An aspartate in a loop of dynein light chain roblock from Fornicata lies where the two chains of an antibody Fv meet, touching tyrosines on both and pairing with an arginine. This roadblock protein is the target, and "heavy-chain" and "light-chain" below always denote the antibody. All structures and binding effects described here are computed, and none has been measured.

The target sequence is: MNDVEATIKRISTHPGVQGLLVLMDDGTVIRSTFDDEMTARYVKLVSSYTVLSRSAIRDIDPTNELNYVRIRSDKREIICIPEGKYFIIAVTSMDAEFKP

The starting design is: VH: QVQLVESGGGVVRPGRSLRLSCAASGFRFDYSQMNWVRQAPGKGLEWVAYINYNGLVKYYRDSVKGRFTISRDDSKNTLYLQMNSLRTEDTAVYYCARLDPPYNYNGKRPPYKGVWGLGTTVTVSS VL: DIVMTQSPLSLSVTPGEPASISCRSSQSVVIDEDTTFLDWYLQKPGHSPQLLIYLASNRASGVPDRFSGSGSGTEYTLKISRVEAEDVGVYYCMQSLEYPRTFGQGTKLEIK

The predicted pose of the binder on its target:
Amino acid sequence: MNDVEATIKRISTHPGVQGLLVLMDDGTVIRSTFDDEMTARYVKLVSSYTVLSRSAIRDIDPTNELNYVRIRSDKREIICIPEGKYFIIAVTSMDAEFKP
Amino acid sequence: QVQLVESGGGVVRPGRSLRLSCAASGFRFDYSQMNWVRQAPGKGLEWVAYINYNGLVKYYRDSVKGRFTISRDDSKNTLYLQMNSLRTEDTAVYYCARLDPPYNYNGKRPPYKGVWGLGTTVTVSS
Amino acid sequence: DIVMTQSPLSLSVTPGEPASISCRSSQSVVIDEDTTFLDWYLQKPGHSPQLLIYLASNRASGVPDRFSGSGSGTEYTLKISRVEAEDVGVYYCMQSLEYPRTFGQGTKLEIK
């Protein structure tokens, strides 16, 4: 409860944040600032990538743990942050210095 | 009109297979996580299986694991349940359902009604 | 598995009187203050289940305001402020926090 809400609040107040999604590890969307189409696109693509990244980190070193995935493109960054049973997806502008 | 319609139920002997289908209409099926829920005669509701909207996450109740396979075809707006090695205790009405509530969108949740199919009856008897 | 225990399992109510159904989970189904994975369904005789309350306290579209849900942690209550004849059926709570998703045993509501 408090960890997730505190994280959402912290992310939402960053000036470079353009959008936010919160979902369960099974892909259930809890919160979104995007319309339905963009929400579905982010969740379908990015949640799958994050699951694979978590598995890759554990396969390389079973004592390790994924902290976050940052995907940087020409126009924006997409940051996926596991938080307990949640994944938090933040979309930021290239001009912002966002720390997850 | 939001609708789920199951088909493929019937009467079969133990050890046989059936494939249930669930046709969806009136909502974005490709945005939806889907479930099968069953109800044995005179009994309560029992969750059977789950599939997320991209099909990469599936869960099953223990008593059907290894025998049942949930799948989806988004191009046909159809959910499936392949039921192999059927047992008499699998006798039930099978519902497909969209059970997950709407997400909080910018502090608000859209109107939500939930969606259950009409059910299809599977009878497994010798 | 999270065990959902409903009480009472049967209710007989005079029309116009209130009714209350409780649901206890074997462990918390609260994930945050806005999200509690506890839903209530009504199955009218001869029909599929229909959603009444989602996330503990939100009325589904088209559900009359005489239905309300409340609770926290492991204890949840569905209330009907004035029971009507159309409310007859079996009420189920369900948790969707963990797999397998689980229902309560059901509470059959009848009119006196």
């Amino acid at each position: 409860m408090n960890d997730v809400e505190a994280t959402i609040k912290r992310i939402s107040t960053h000036p470079g944040v353009q959008g936010l999604l919160v979902l369960m590890d099974d892909g259930t969307v809890i919160r979104s600032t995007f319309d339905d189409e963009m929400t579905a696109r982010y969740v379908k693509l990015v949640s799958s990538y994050t699951v694979l990244s978590r598995s890759a980190i554990r396969d390389i070193d079973p004592t390790n743990e994924l902290n976050y995935v940052r995907i940087r493109s020409d126009k924006r960054e997409i940051i996926c942050i596991p938080e307990g049973k949640y994944f938090i997806i933040a979309v930021t502008s290239m001009d912002a210095e966002f720390k997850p | 009109q939001v609708q789920l319609v199951e088909s493929g139920g019937g009467v079969v002997r133990p050890g046989r297979s059936l494939r249930l289908s669930c046709a969806a209409s009136g909502f974005r099926f490709d945005y939806s996580q889907m479930n099968w829920v069953r109800q044995a005669p005179g009994k309560g509701l029992e969750w059977v299986a789950y599939i997320n909207y991209n099909g990469l996450v599936k869960y099953y109740r223990d008593s059907v694991k290894g025998r049942f396979t949930i799948s989806r075809d988004d191009s046909k707006n159809t959910l499936y349940l392949q039921m192999n090695s059927l047992r008499t205790e699998d006798t039930a009405v099978y519902y497909c359902a969209r059970l997950d509530p709407p997400y909080n969108y910018n502090g608000k949740r859209p109107p939500y009604k939930g969606v259950w199919g009409l059910g299809t009856t599977v009878t497994v008897s010798s | 598995d999270i065990v959902m225990t409903q009480s009472p399992l049967s209710l007989s109510v005079t029309p116009g009187e209130p009714a209350s159904i409780s649901c206890r989970s074997s462990q918390s189904v609260v994930i945050d203050e806005d999200t509690t994975f506890l839903d209530w369904y009504l199955q009218k005789p001869g029909h599929s289940p229909q959603l009444l309350i989602y996330l503990a306290s939100n009325r589904a579209s088209g559900v009359p305001d005489r239905f309300s849900g409340s609770g926290s942690g492991t204890e949840y209550t569905l209330k009907i402020s004035r029971v009507e004849a159309e409310d007859v059926g079996v009420y189920y709570c369900m948790q969707s926090l963990e797999y397998p998703r689980t229902f309560g045993q059901g509470t059959k509501l009848e009119i006196k």

Numbering runs sequentially along each chain and follows no antibody scheme. The aspartate is target D26, and the site extends through residues 27 to 35 to the helix bearing K44, with E5 and Y86 on the light-chain side. Each round compares a variant with the incumbent, the best design so far.

Round 1 combines heavy-chain Q33→Y with light-chain D32→F. The glutamine hydrogen-bonds to target T28, while the aspartate forms a salt bridge with target R31, hydrogen-bonds to Y86 and lies near the like-charged E5. The variant ranks far lower than the start and is dropped. It cannot be placed reliably on the target. Exchanging polar partners for bulky rings is a plausible cause, though neither replacement can be blamed alone.

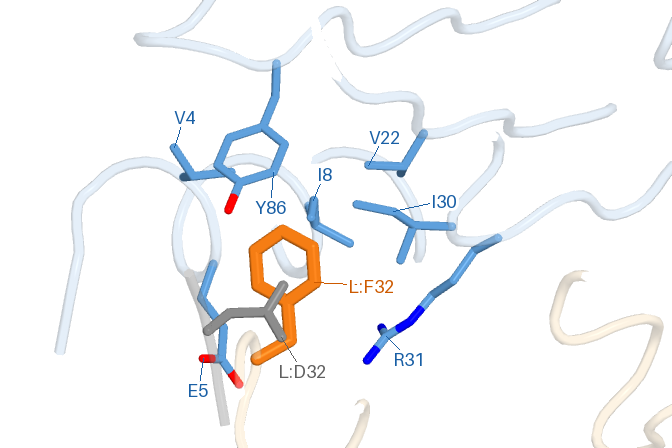
Light-chain D32→F is shown with the old side chain in gray, the new one in orange and target residues, including E5, R31 and Y86, in blue. The close-ups each come from a single predicted structure, whose polar contacts are dashed; the text follows the consensus of the predictions, so the two can differ.

Round 2 tests heavy-chain D30→T and light-chain T35→I. The aspartate's backbone hydrogen-bonds to target K44, and the light-chain threonine rests against target I30. Together the replacements are expected to hurt greatly, so the start is kept. No dependable pose emerges, and the contacts leave the loss unexplained.

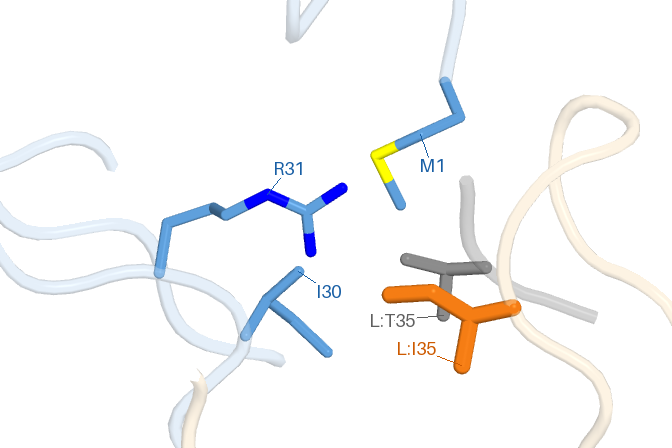
Light-chain T35→I appears with target M1, I30 and R31.

In round 3, heavy-chain N52→R and Y53→F alter neighbors in CDR-H2. The asparagine only grazes target D26, whereas the tyrosine lies against target G27, V43 and K44. This variant scores far below the incumbent. Its binding mode is uncertain, but a long arginine beside a ring may crowd the loop.

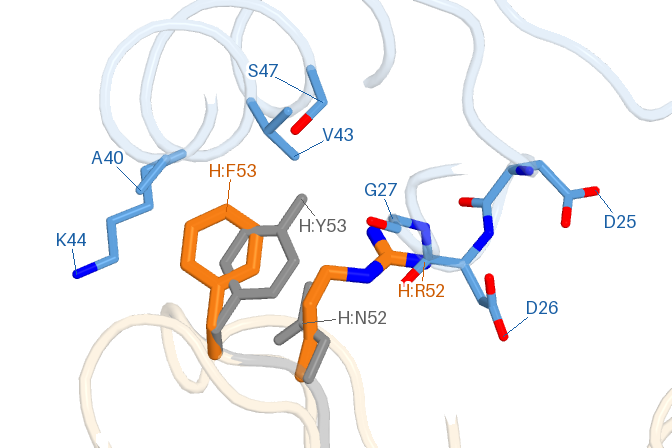
Heavy-chain N52→R and Y53→F are laid onto the earlier design's pose near target D26, G27, V43 and K44.

Round 4 makes the single replacement heavy-chain Y53→Q, removing that ring from target G27, V43 and K44. It ranks far higher and becomes the incumbent. The glutamine hydrogen-bonds to the backbone of target G27. Elsewhere, heavy-chain L56 reaches target S48, heavy-chain D74 in the framework pairs with target K44, and heavy-chain Q33 shifts its backbone partner from target T28 to D26. Glycine leaves its backbone accessible, and a slim polar side chain probably exploits this while letting the loop settle against the helix.

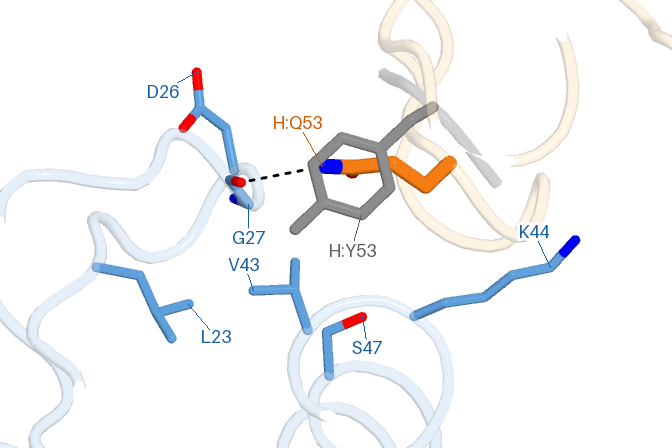
Heavy-chain Y53→Q is drawn with target D26, G27, V43 and K44.

Round 5 pairs heavy-chain N54→R with heavy-chain Y105→L. The asparagine hydrogen-bonds to target S48 and the K44 backbone, and the tyrosine, in CDR-H3, covers target T33 and F34. The result falls far below the incumbent. The arginine retains the S48 bond but loses the backbone one, and the leucine touches target S32 instead. A positive charge beside target K44 may be unwelcome, although its effect cannot be separated from the leucine's.

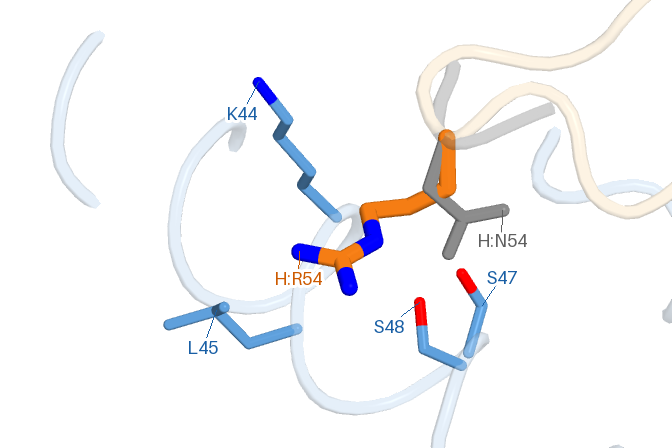
Heavy-chain N54→R is shown beside target K44, S47 and S48.

Round 6 introduces heavy-chain N54→M and Y103→A. The first removes the same polar group from the helix, and the second removes a ring that contacts target V29, I30, S32 and T39 and hydrogen-bonds to D36. The ranking is essentially unchanged, and neither is adopted. Methionine lies along target K44 and S47, while alanine reaches only V29. New contacts from heavy-chain N52 and V57 to target D26 may offset the losses.

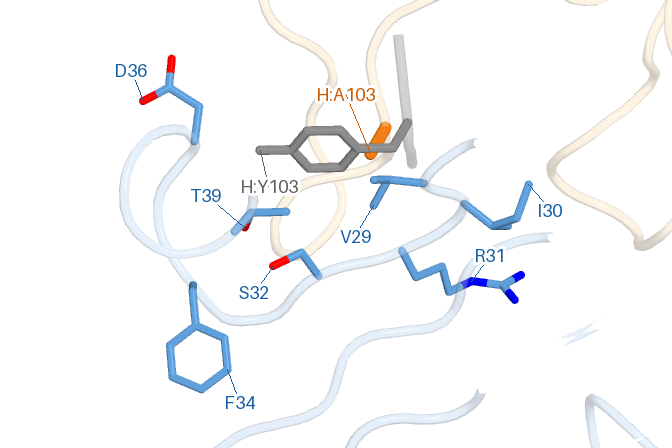
Heavy-chain Y103→A appears among target V29, S32, D36 and T39.

Round 7, heavy-chain Y103→F, deletes only the hydroxyl of the tyrosine that bonds to target D36. The variant scores level with the incumbent, which stays. The ring still meets target V29, S32, D36 and T39, suggesting that the hydrogen bond adds little.

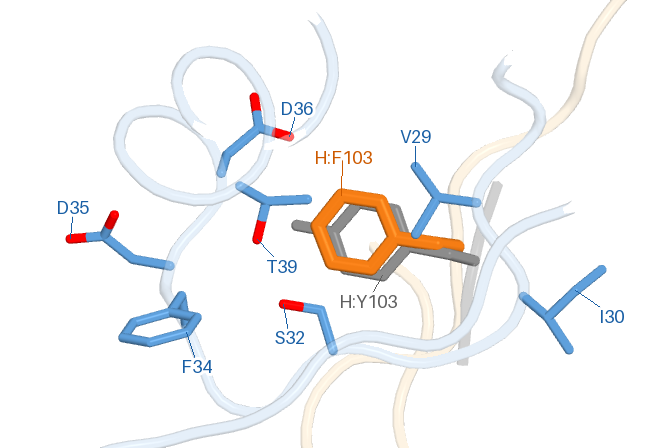
Heavy-chain Y103→F is drawn against target V29, S32, D36 and T39.

In round 8, heavy-chain Q53→F replaces the amide bonded to the backbone of target G27. This is expected to hurt severely. The complex has no trustworthy pose, but the replacement stands alone, so the loss belongs to this position. Phenylalanine cannot supply the hydrogen bond and is probably too bulky here.

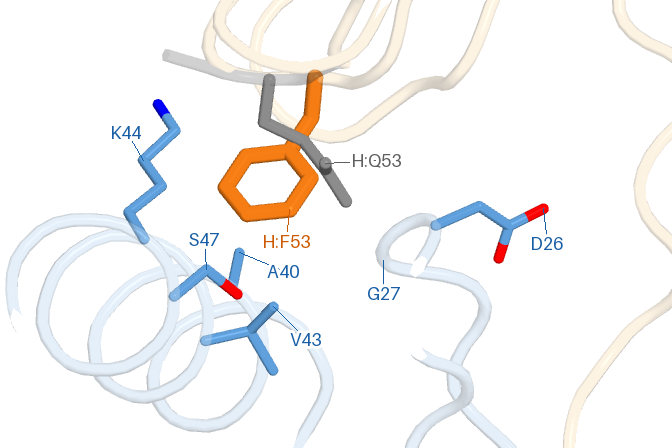
Heavy-chain Q53→F is shown near target G27, V43 and K44.

Round 9 brings in heavy-chain N104→W and light-chain D32→W. The asparagine pairs backbone to backbone with target I30 and S32, and the aspartate touches target V4 and forms a salt bridge with R31. The variant ranks about the same and is not retained. The heavy-chain tryptophan still touches target R31 but loses the backbone pairing, while the light-chain one spreads over a patch including target V4, I8, V22, I30 and Y86. Added nonpolar contact may balance the lost polar bonds.

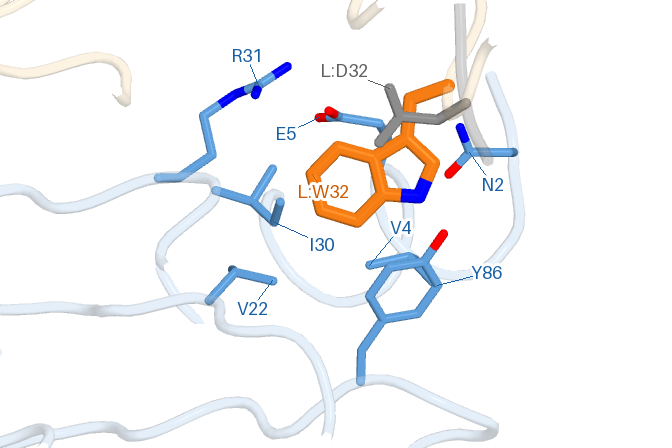
Light-chain D32→W appears with target V4, V22, I30, R31 and Y86.

Round 10 combines heavy-chain N52→D with heavy-chain P110→T. The asparagine skims target D26 and S47, and the CDR-H3 proline has no lasting target contact. The pair scores above the incumbent, and both replacements are carried forward. Neither new residue engages the target appreciably, so direct contacts do not explain the gain. An indirect adjustment is possible, since heavy-chain Q53 gains a backbone hydrogen bond to target K44 and heavy-chain L56 now meets target L52.

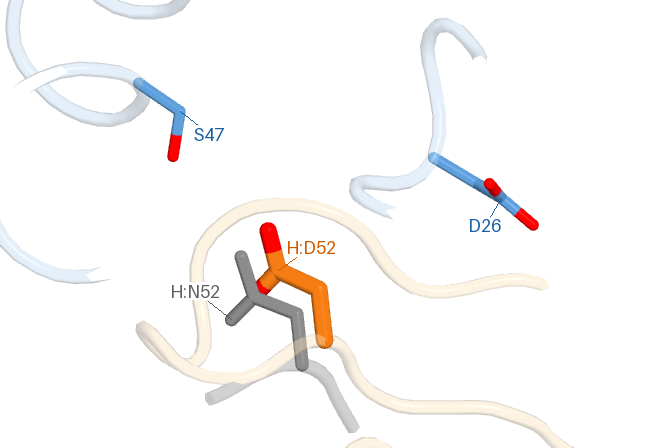
Heavy-chain N52→D is drawn with target D26 and S47.

Round 11 trims a methyl group through light-chain T35→S, at a position now only brushing target I30. No appreciable change is expected, and the threonine stays. Serine is just as marginal a contact, so the methyl probably contributes little.

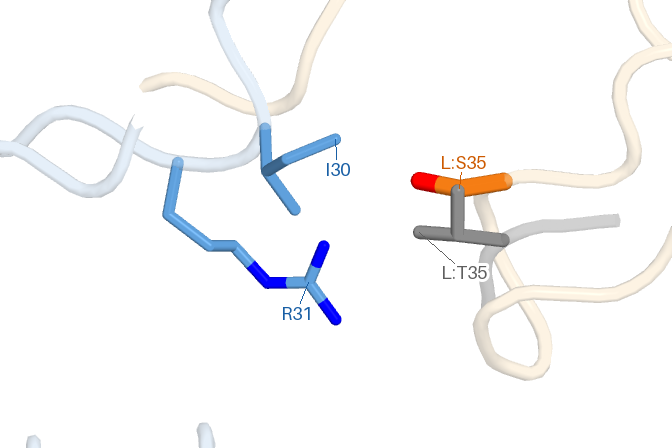
Light-chain T35→S is shown beside target I30 and R31.

Round 12 tests heavy-chain N104→D and light-chain Y99→V. The asparagine makes its backbone bonds to target I30 and S32, and the CDR-L3 tyrosine hydrogen-bonds to target D26. The variant ranks far lower. The new aspartate loses steady contact, valine touches target D26 without bonding, and heavy-chain K113 loses a salt bridge to target D36. Because round 9 tolerates losing the backbone pairing, the likelier causes are added negative charge near an acidic stretch of the target, the missing tyrosine bond, or both.

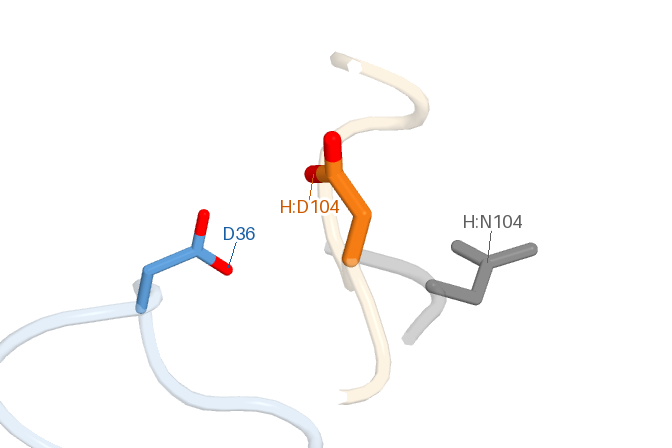
Heavy-chain N104→D is shown with target D36, the old binder being laid onto the new pose.

In round 13, heavy-chain Q33→S shortens a residue bonded to target T28 and the D26 backbone, while heavy-chain Y105→T removes the ring lying over target T33, F34 and D35. The two designs rank about equally, leaving the incumbent in place. Serine makes no steady contact, but threonine hydrogen-bonds to the backbone of target S32 and F34, which may compensate.

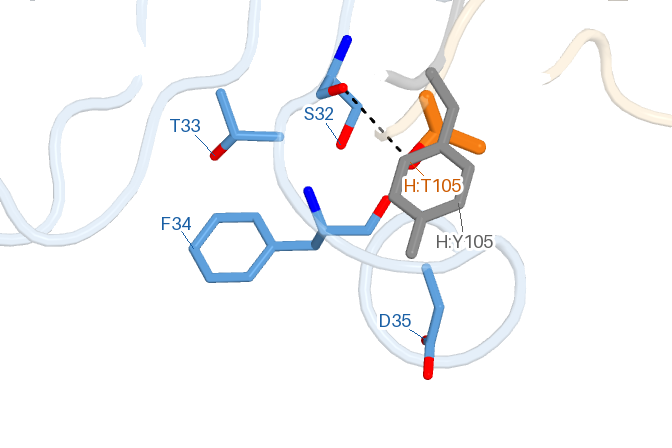
Heavy-chain Y105→T appears alongside target S32, T33, F34 and D35.

Round 14 applies heavy-chain Y50→K and light-chain I31→D. The tyrosine hydrogen-bonds to the backbone of target D26, and the isoleucine sits against target M24 and Y86. The combination is expected to help and becomes the incumbent. Lysine forms a salt bridge with target D26, while aspartate keeps the M24 contact and hydrogen-bonds to Y86. Heavy-chain R28 also pairs with target E37, and heavy-chain Y59 closes on target D26. Both new side chains appear to complement their partners, so the credit cannot be divided.

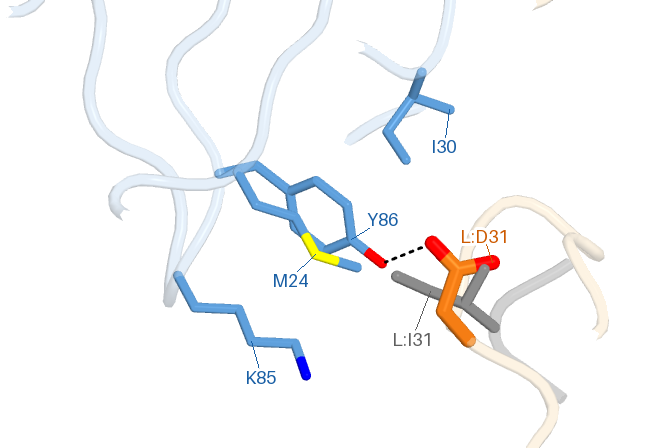
Light-chain I31→D is drawn with target M24, I30, K85 and Y86.

Round 15 couples heavy-chain N106→E with light-chain E33→G. The asparagine pairs through its backbone with target S32 and touches T33. The light-chain glutamate, though close to target E5, now contacts V4, I30 and Y86 and forms a salt bridge with R31. The variant scores below the incumbent. Both positions are left with only glancing contact, and light-chain D31 and D32 lose packing as well. Glycine may loosen CDR-L1, but the heavy-chain replacement could also be responsible.

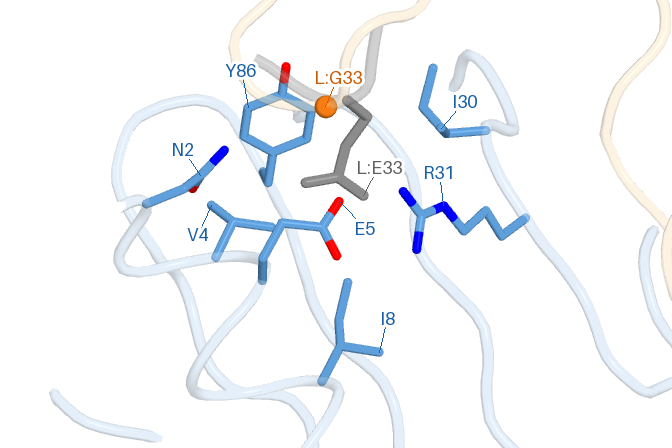
Light-chain E33→G is shown among target V4, E5, I30, R31 and Y86.

Round 16 makes heavy-chain Q53→Y and light-chain L97→V. The glutamine bonds to the backbone of target G27, and the leucine lightly touches target M24 and K85. The variant ranks far lower and is set aside. No reliable pose is found. The result agrees with rounds 4 and 8 in disfavoring a ring at heavy-chain position 53, although the valine may contribute.

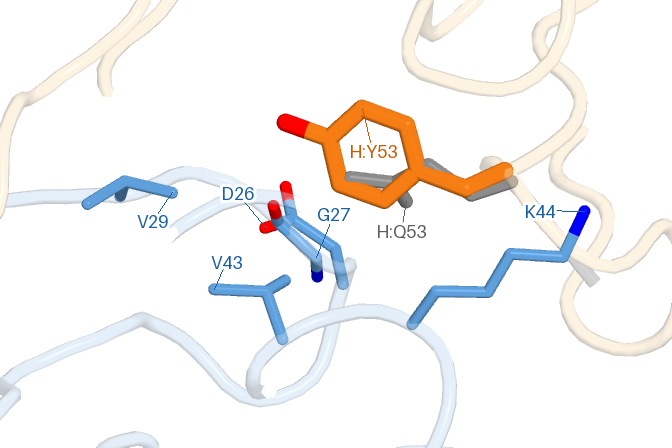
Heavy-chain Q53→Y is laid onto the earlier design's pose near target G27, V43 and K44.

The best design overall is that of round 14. It carries heavy-chain Y50→K, N52→D, Y53→Q and P110→T with light-chain I31→D, ranks far higher than the start, and has a confidently predicted interface.

Its sequence is: VH: QVQLVESGGGVVRPGRSLRLSCAASGFRFDYSQMNWVRQAPGKGLEWVAKIDQNGLVKYYRDSVKGRFTISRDDSKNTLYLQMNSLRTEDTAVYYCARLDPPYNYNGKRTPYKGVWGLGTTVTVSS VL: DIVMTQSPLSLSVTPGEPASISCRSSQSVVDDEDTTFLDWYLQKPGHSPQLLIYLASNRASGVPDRFSGSGSGTEYTLKISRVEAEDVGVYYCMQSLEYPRTFGQGTKLEIK

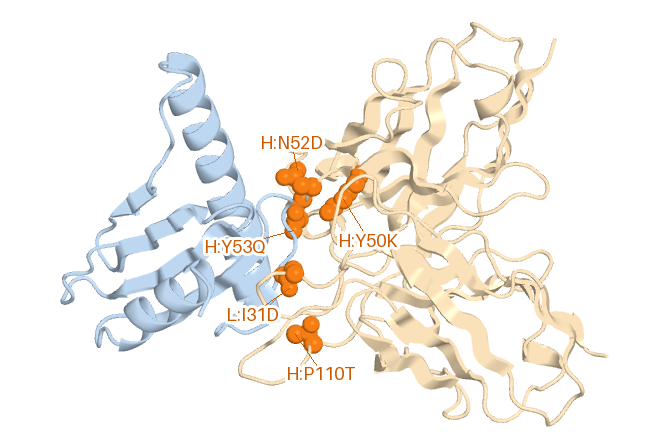
The whole final complex shows the target in pale blue and the binder in pale orange, with side chains that differ from the start as orange spheres.

The predictions favor a binder that meets the target's D26 and G27 with polar side chains. The clearest preference is for glutamine over an aromatic ring at heavy-chain position 53. Around target D26, the favored design places the positive charges of heavy-chain K50 and light-chain R101 and the hydroxyl of light-chain Y99. Light-chain D31 and E33 offer acidic partners to target Y86 and R31, and heavy-chain D52 and T110 are favored together despite scant contact. Apart from position 53, these preferences rest on paired replacements or on modelled contacts alone.

Heavy-chain residues 103 to 106 follow the target strand, partly through backbone bonds, and accept several different side chains, while heavy-chain N54, L56 and D74 engage the helix. Above all, the predictions advise against a ring at heavy-chain position 53. More tentatively, they disfavor arginine at heavy-chain 52 or 54, tyrosine at heavy-chain 33, aspartate at heavy-chain 104, and removing the polar side chains of light-chain E33 and Y99.